A protein surface that mixes charged side chains, small hydrophobic patches and exposed backbone poses a chemical problem. Polar groups give up water when a binder covers them and need new partners in return, while nonpolar groups need a close fit. Our example is a DUF4440 domain-containing protein from Bacteroidota, approached by a 78-residue helical minibinder. Every structure and binding outcome here is a computational prediction, not a measurement.

Target sequence: MFYSLLFLLLPVIGVAQSKDESDVAALVEKFNRAMVSADRGQLEELTAEELSYGHSSGKVQDKAAFVDDVVTGPFDFLTIEVAEQSIRMAGETAIVRHVFSSKATNNGALTDIRIGNVLVWQKQKGQWKLIARQAFKM

Starting binder sequence: SDIEEARRRLEEAERILQEQIEIVIQLIKRAFKRLKAPNATEADKEKIKKKIAERAKQLAALQQALSIVQQMLITLLS

In silico complex, binder last:
Amino acid sequence: MFYSLLFLLLPVIGVAQSKDESDVAALVEKFNRAMVSADRGQLEELTAEELSYGHSSGKVQDKAAFVDDVVTGPFDFLTIEVAEQSIRMAGETAIVRHVFSSKATNNGALTDIRIGNVLVWQKQKGQWKLIARQAFKM
Amino acid sequence: SDIEEARRRLEEAERILQEQIEIVIQLIKRAFKRLKAPNATEADKEKIKKKIAERAKQLAALQQALSIVQQMLITLLS
Repeated sequence: MFYSLLFLLLPVIGVAQSKDESDVAALVEKFNRAMVSADRGQLEELTAEELSYGHSSGKVQDKAAFVDDVVTGPFDFLTIEVAEQSIRMAGETAIVRHVFSSKATNNGALTDIRIGNVLVWQKQKGQWKLIARQAFKM
Repeated sequence: SDIEEARRRLEEAERILQEQIEIVIQLIKRAFKRLKAPNATEADKEKIKKKIAERAKQLAALQQALSIVQQMLITLLS
């Protein structure tokens, strides 16, 4: 009888760990949708105040510069797809890697993007926030 | 033949222009949607209006280029 009680507690703990991975995966999708919609509020909500946003060109932006650039800058993301995504949990930190593919425009001219991404999410006051992103050429 | 090659090149140009027009129309629609977003700042709206004006100029130029290609096809096939 006591062994049955212990069995029930273990599955509940495992589900809690899986929930954090599921939450981060859903937030990656939400963040990608916010970049496509160029929604300032969603981009600000999903990003930490300490954000370091690195482009494959080597340009690095803080939160304010990144959000302004997405909302009003020359680049428009039409689609974003991710492939080969992995999520590594390290306490209150999540490291996401994926291949990022996008149809985008630069000042109205179509361009295709295929890059690798590292994203770092950090749980801040009970909420996951993007604290760093670095793209790299493949 | 030279005439058939010219026709193929013009038809390809027409297809590319039609695709570009569709993309620019999509961008204008997206920009109007962004303009109406409840969290858009007044500075955002000003910049978005400028982007819409730039895309409208691009659209007009693409539509004129398409009209020229279509007239060339009519002339070639007459």

The binder's first helix presents I23, L27, R30 and R34 to the target, a loop presents N39, and the second helix presents D44, K47, K51, R55 and Q58. Each step mutates the running best, initially this starting design, and is compared with it.

## Step 1: positions 44 and 47

The binder's second helix receives D to N at position 44 and K to E at position 47. Predicted affinity falls sharply, and both mutations are discarded.

In the starting design, D44 forms a salt bridge with target R40 and rests against target V71 and T72, while K47 also leans on T72. The variant has no reliable bound structure. Neutralizing one charge and reversing another could each be costly, and this pair cannot tell us which matters more.

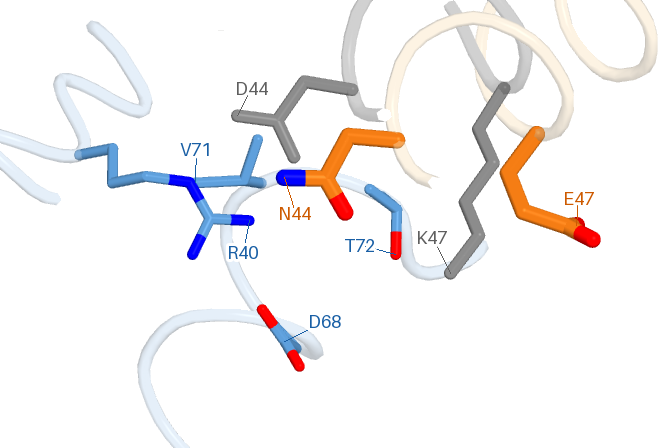
Binder D to N at position 44 and K to E at position 47, with old side chains in gray, new ones in orange, and target R40, D68, V71 and T72 in blue. These views use one predicted model apiece and draw its polar contacts as dashes; some don't hold up in repeat predictions, and the text doesn't count them.

## Step 2: position 44

The mutation is D to E at position 44, alone. It is predicted to be severely damaging, so the starting design stays.

Glutamate keeps the negative charge and adds just one methylene group, yet the binder no longer settles convincingly on the target. Charge alone is evidently insufficient. Aspartate's shorter reach probably lets it meet target R40 while fitting against V71 and T72.

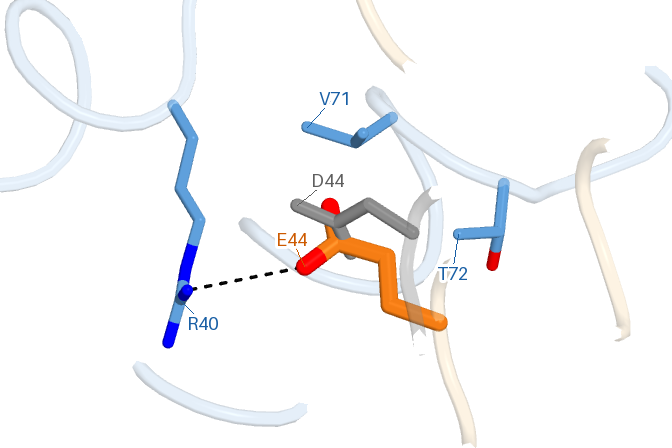
Binder D to E at position 44, near target R40, V71 and T72.

## Step 3: positions 23 and 44

I to F at position 23, in the first helix, accompanies D to N at position 44. This variant underperforms badly in silico and is dropped.

Binder I23 normally makes a hydrophobic contact with target L110. An aromatic ring might crowd that spot, while asparagine cannot form the salt bridge to target R40. With no dependable model of the complex and two changes at once, we cannot judge phenylalanine separately.

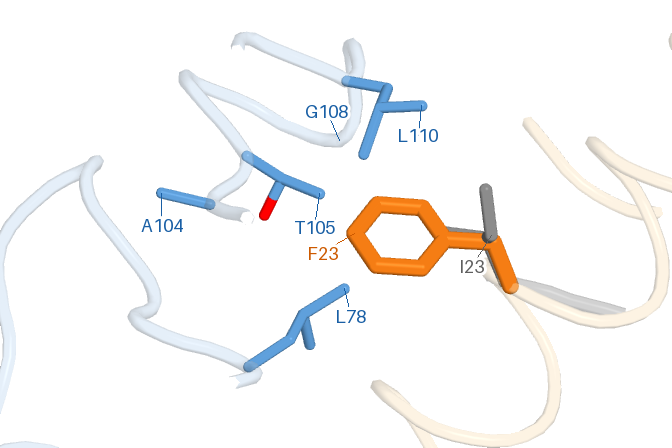
Binder I to F at position 23, overlaid on the earlier design's pose, with target L78, T105, G108 and L110.

## Step 4: position 55

In the second helix, the binder takes R to F at position 55. Predicted affinity rises, and this design becomes the running best.

R55 lay against the target loop at N107 and G108. F55 only grazes those residues and target D76, while binder R34 gains packing against target V71. Such light contacts do not explain the improvement well. One possibility is that the rigid ring helps seat the helices so that other residues fit better.

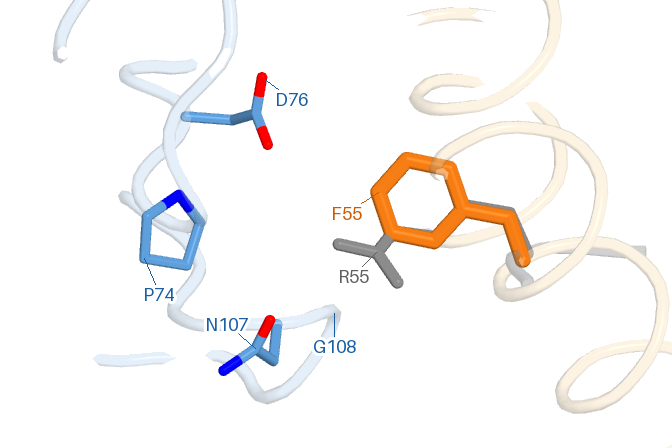
Binder R to F at position 55, with target P74, D76, N107 and G108.

## Step 5: position 55

Next comes F to M at position 55. The result is expected to be a much weaker binder, and F55 is retained.

Methionine makes no consistent contact with the target. Binder R34 loses its hydrogen bond and packing with target V71, and binder K51 loses its salt bridge to target D76, although binder R30 gains one there. Both side chains are nonpolar, so the ring's shape seems to matter more than hydrophobicity alone.

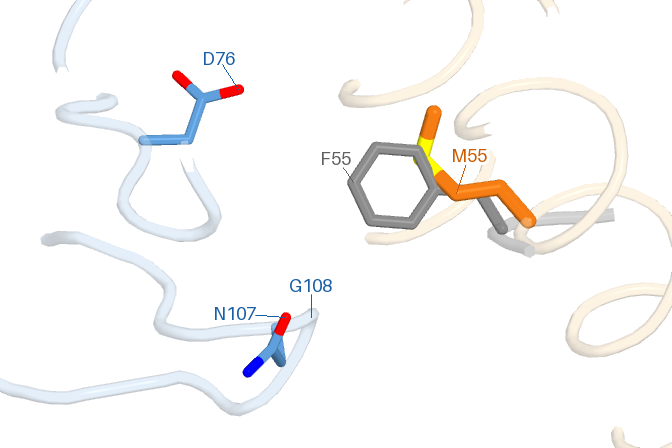
Binder F to M at position 55, beside target D76, N107 and G108.

## Step 6: position 44

D to G at position 44 removes a side chain altogether. The variant underperforms in silico and is set aside.

In the running best, D44 pairs with target R40 and fits against V71 and T72, though it also lies near the like-charged target D68. Glycine merely brushes T72. Binder R30 gains a salt bridge to target D76 but loses packing on V36. Any relief from repulsion apparently fails to repay the lost interactions, and glycine also tends to destabilize helices.

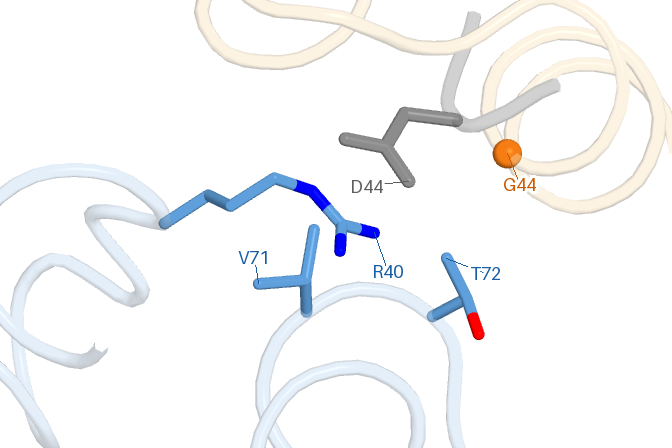
Binder D to G at position 44, with target R40, V71 and T72.

## Step 7: position 30

The first helix receives R to K at position 30. Predicted affinity falls, so arginine stays.

Both residues hydrogen-bond to the backbone of target V36 and F77, but only arginine also packs against V36 and L78. Its broad, flat guanidinium group likely supplies surface that lysine lacks. A new contact between binder L27 and target L78 does not make up the difference.

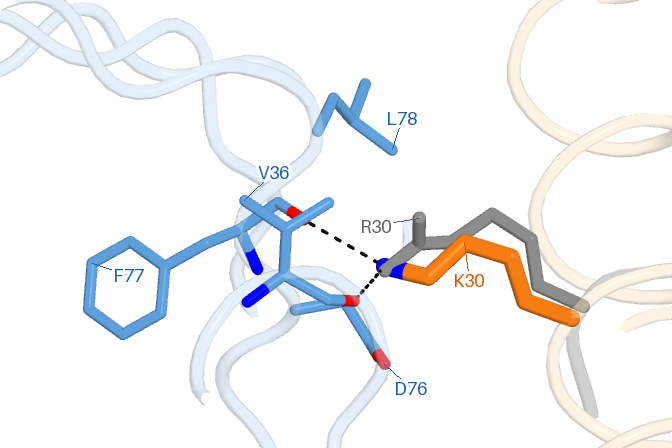
Binder R to K at position 30, among target V36, D76, F77 and L78.

## Step 8: positions 27 and 44

L to R at position 27 is combined with D to E at position 44. Together they are predicted to be highly damaging, and neither is kept.

Binder L27, in the first helix, sits against target D76, T105 and G108. Arginine might seem a natural partner for D76, but no trustworthy binding mode emerges. Since glutamate at position 44 was very costly by itself in step 2, this result says little about arginine at position 27.

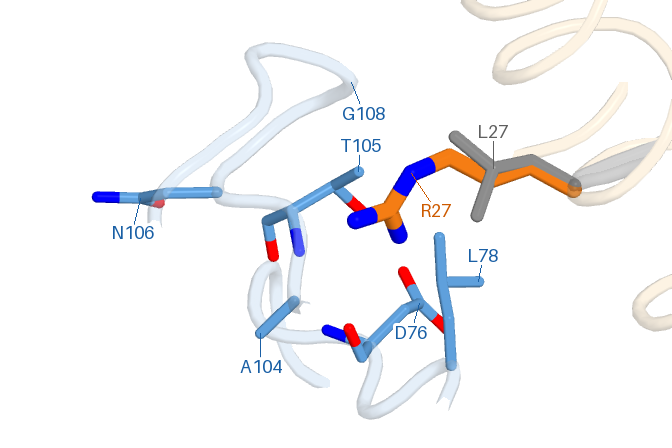
Binder L to R at position 27, overlaid on the earlier design's pose, with target D76, L78, T105 and G108.

## Step 9: position 34

The mutation is R to A at position 34, in the first helix. Predicted affinity drops steeply, leaving the running best unchanged.

Binder R34 does several jobs: it packs against target A38 and V71, hydrogen-bonds to the V71 backbone, and forms a salt bridge with D76. Alanine has neither the reach nor the polar groups for this, and the modelled binder loses its well-defined placement. We can infer that R34 is an anchor.

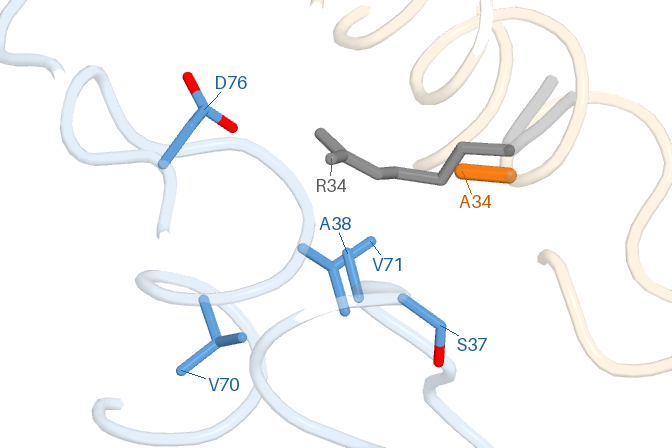
Binder R to A at position 34, with target S37, A38, V70, V71 and D76.

## Step 10: position 39

The binder's loop takes N to K at position 39. This is predicted to be advantageous, and K39 joins F55 in the running best.

Asparagine hydrogen-bonded to target D39 and touched target G41. Lysine keeps only the G41 contact, so the direct interactions do not account for the gain. Longer-range attraction to target D39 is plausible, although no salt bridge is seen.

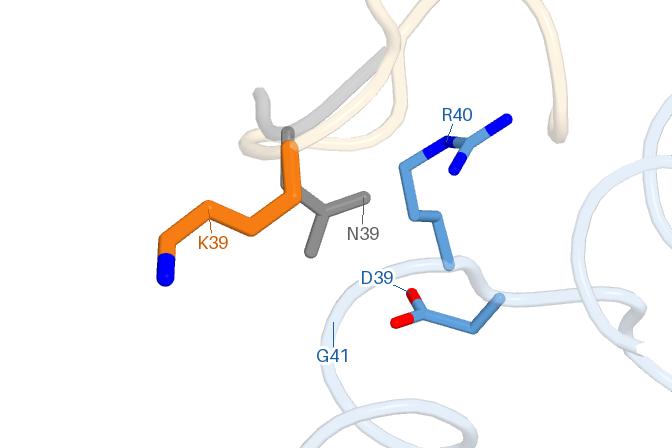
Binder N to K at position 39, next to target D39, R40 and G41.

## Step 11: positions 34 and 56

R to A at position 34 is paired with A to F at position 56. The outcome is expected to be a far weaker binder and is not carried forward.

Binder A56, in the second helix, has no lasting target contact, and the variant yields no credible complex. Losing R34's interactions with target A38, V71 and D76 was enough for that in step 9. The added ring offers no rescue, and its own effect remains unknown.

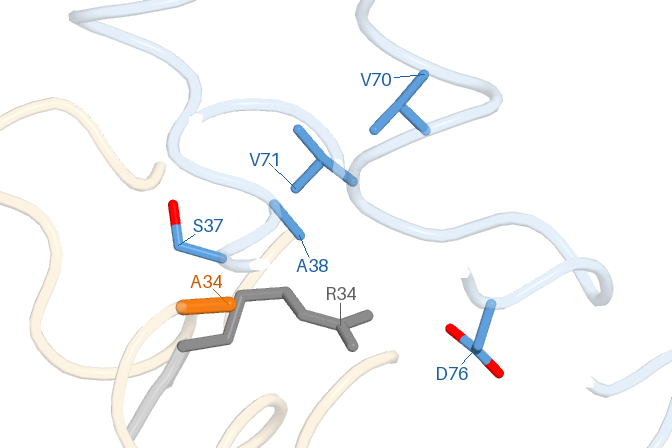
Binder R to A at position 34, shown against target S37, A38, V70, V71 and D76.

## Step 12: positions 37 and 44

Here the mutations are A to P at position 37 and D to P at position 44. The design underperforms by a wide margin in silico, and both are rejected.

Binder A37, in the loop, only skims target D39, whereas D44 holds the salt bridge to target R40. Proline removes that charge and restricts the backbone at both places, which could distort the loop or the second helix. The bound arrangement is too uncertain to show which happens.

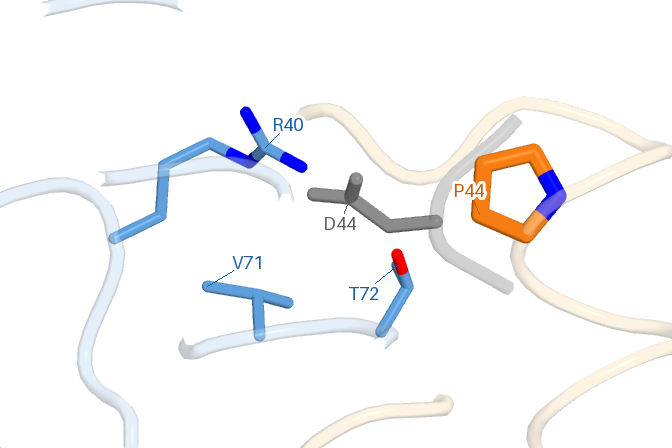
Binder D to P at position 44, near target R40, V71 and T72.

## Step 13: position 34

R to K at position 34 preserves the positive charge. Predicted affinity declines, and R34 remains.

Lysine keeps the target A38 contact, the V71 backbone hydrogen bond and the D76 salt bridge, but no longer packs against V71. Binder R30 also shifts, gaining contact with target D76 while losing L78 and its hydrogen bond to F77. The penalty is milder than with alanine, suggesting that a long cation does much of the job and arginine's shape completes it.

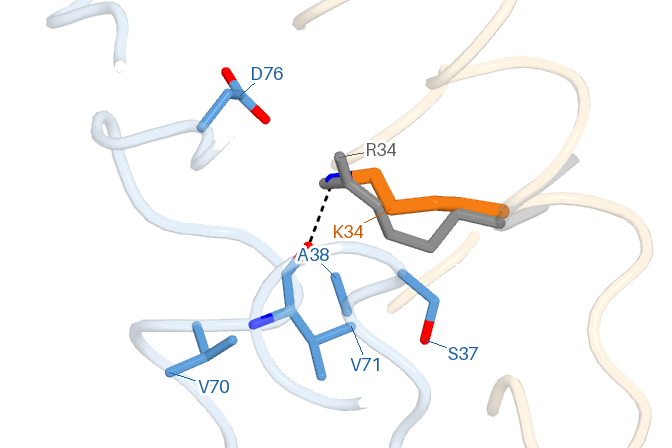
Binder R to K at position 34, with target S37, A38, V70, V71 and D76.

## Step 14: positions 27 and 51

The binder receives L to F at position 27 and K to L at position 51. The combination is predicted to be very damaging and is abandoned.

L27 rests on target D76 and T105, while K51, in the second helix, hydrogen-bonds to the target G73 backbone and pairs with D76. Leucine can make neither polar interaction, and phenylalanine may crowd the same aspartate. The variant finds no clear position on the target, and either mutation could be responsible.

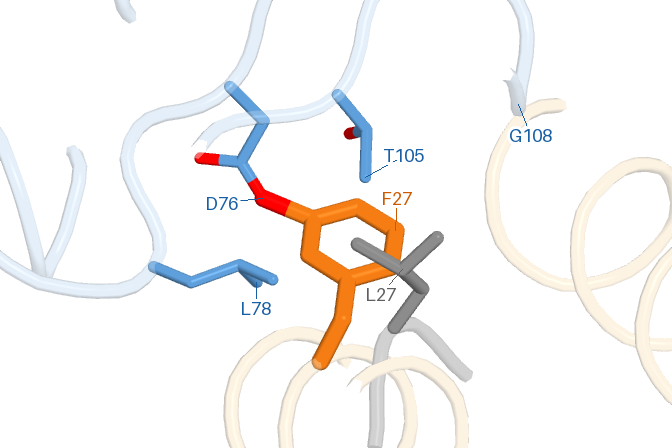
Binder L to F at position 27, with target D76, L78, T105 and G108.

## Step 15: positions 16 and 37

I to Q at position 16 comes with A to F at position 37. The variant outperforms the running best in silico and replaces it, carrying both mutations forward.

Position 16, in the first helix, makes no sustained target contact before or after. In the loop, where alanine just reached target D39, phenylalanine lies across target S37, A38 and D39. That added surface is the likelier explanation, but neither mutation is tested alone.

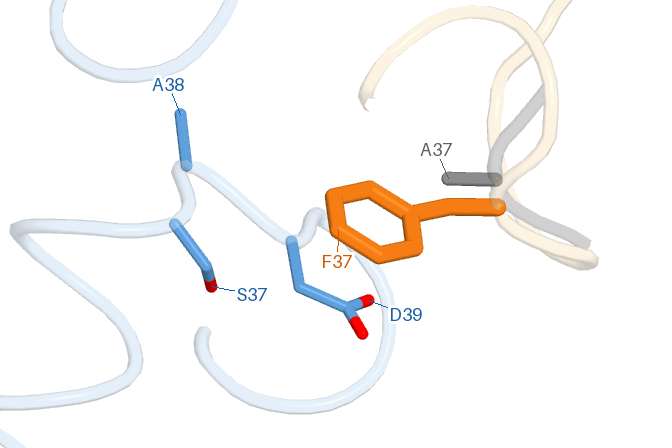
Binder A to F at position 37, beside target S37, A38 and D39.

## Step 16: position 44

The mutation is D to V at position 44. Predicted affinity falls heavily, so aspartate is kept.

Valine makes only glancing contact with target R40, V71 and T72, and cannot form the salt bridge. Binder K39 also loses its contact with target G41. As with glycine, escaping the charge of target D68 seems a poor trade for losing the pairing with R40.

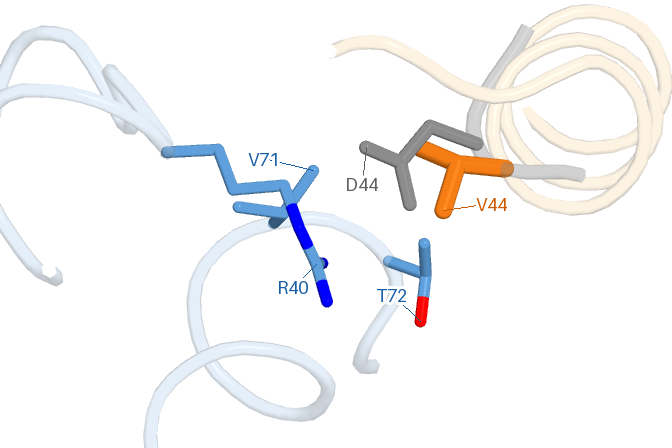
Binder D to V at position 44, facing target R40, V71 and T72.

## What the target asks of a binder

The best design overall comes from step 15. It carries I to Q at position 16, A to F at position 37, N to K at position 39 and R to F at position 55. It is expected to be a much stronger binder than the starting design, and its interface is predicted with confidence.

Final binder sequence: SDIEEARRRLEEAERQLQEQIEIVIQLIKRAFKRLKFPKATEADKEKIKKKIAEFAKQLAALQQALSIVQQMLITLLS

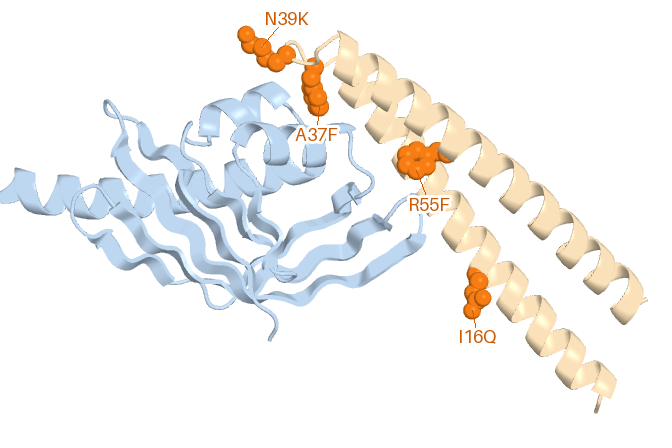
The final complex, with the target in pale blue, the binder in pale orange, and side chains that differ from the start as orange spheres.

The predictions favor a short acid at binder position 44, facing target R40, and arginines at positions 30 and 34. These arginines combine backbone hydrogen bonds with close packing, and R34 also pairs with target D76. Lysine is preferred to asparagine at position 39, and phenylalanine to arginine or methionine at position 55, despite its scant direct contact. A ring at position 37 looks useful, though it is tested only alongside glutamine at position 16.

The rest of the modelled interface uses aliphatic I23 and L27 against target L110, T105 and D76, K47 against T72, K51 against G73 and D76, and Q58 against the N107 backbone. None is mutated alone, so their individual requirements remain open.

The predictions argue against lengthening or removing the acid at position 44, stripping the long cation from position 34, and assuming that a side chain of the same charge will fit equally well.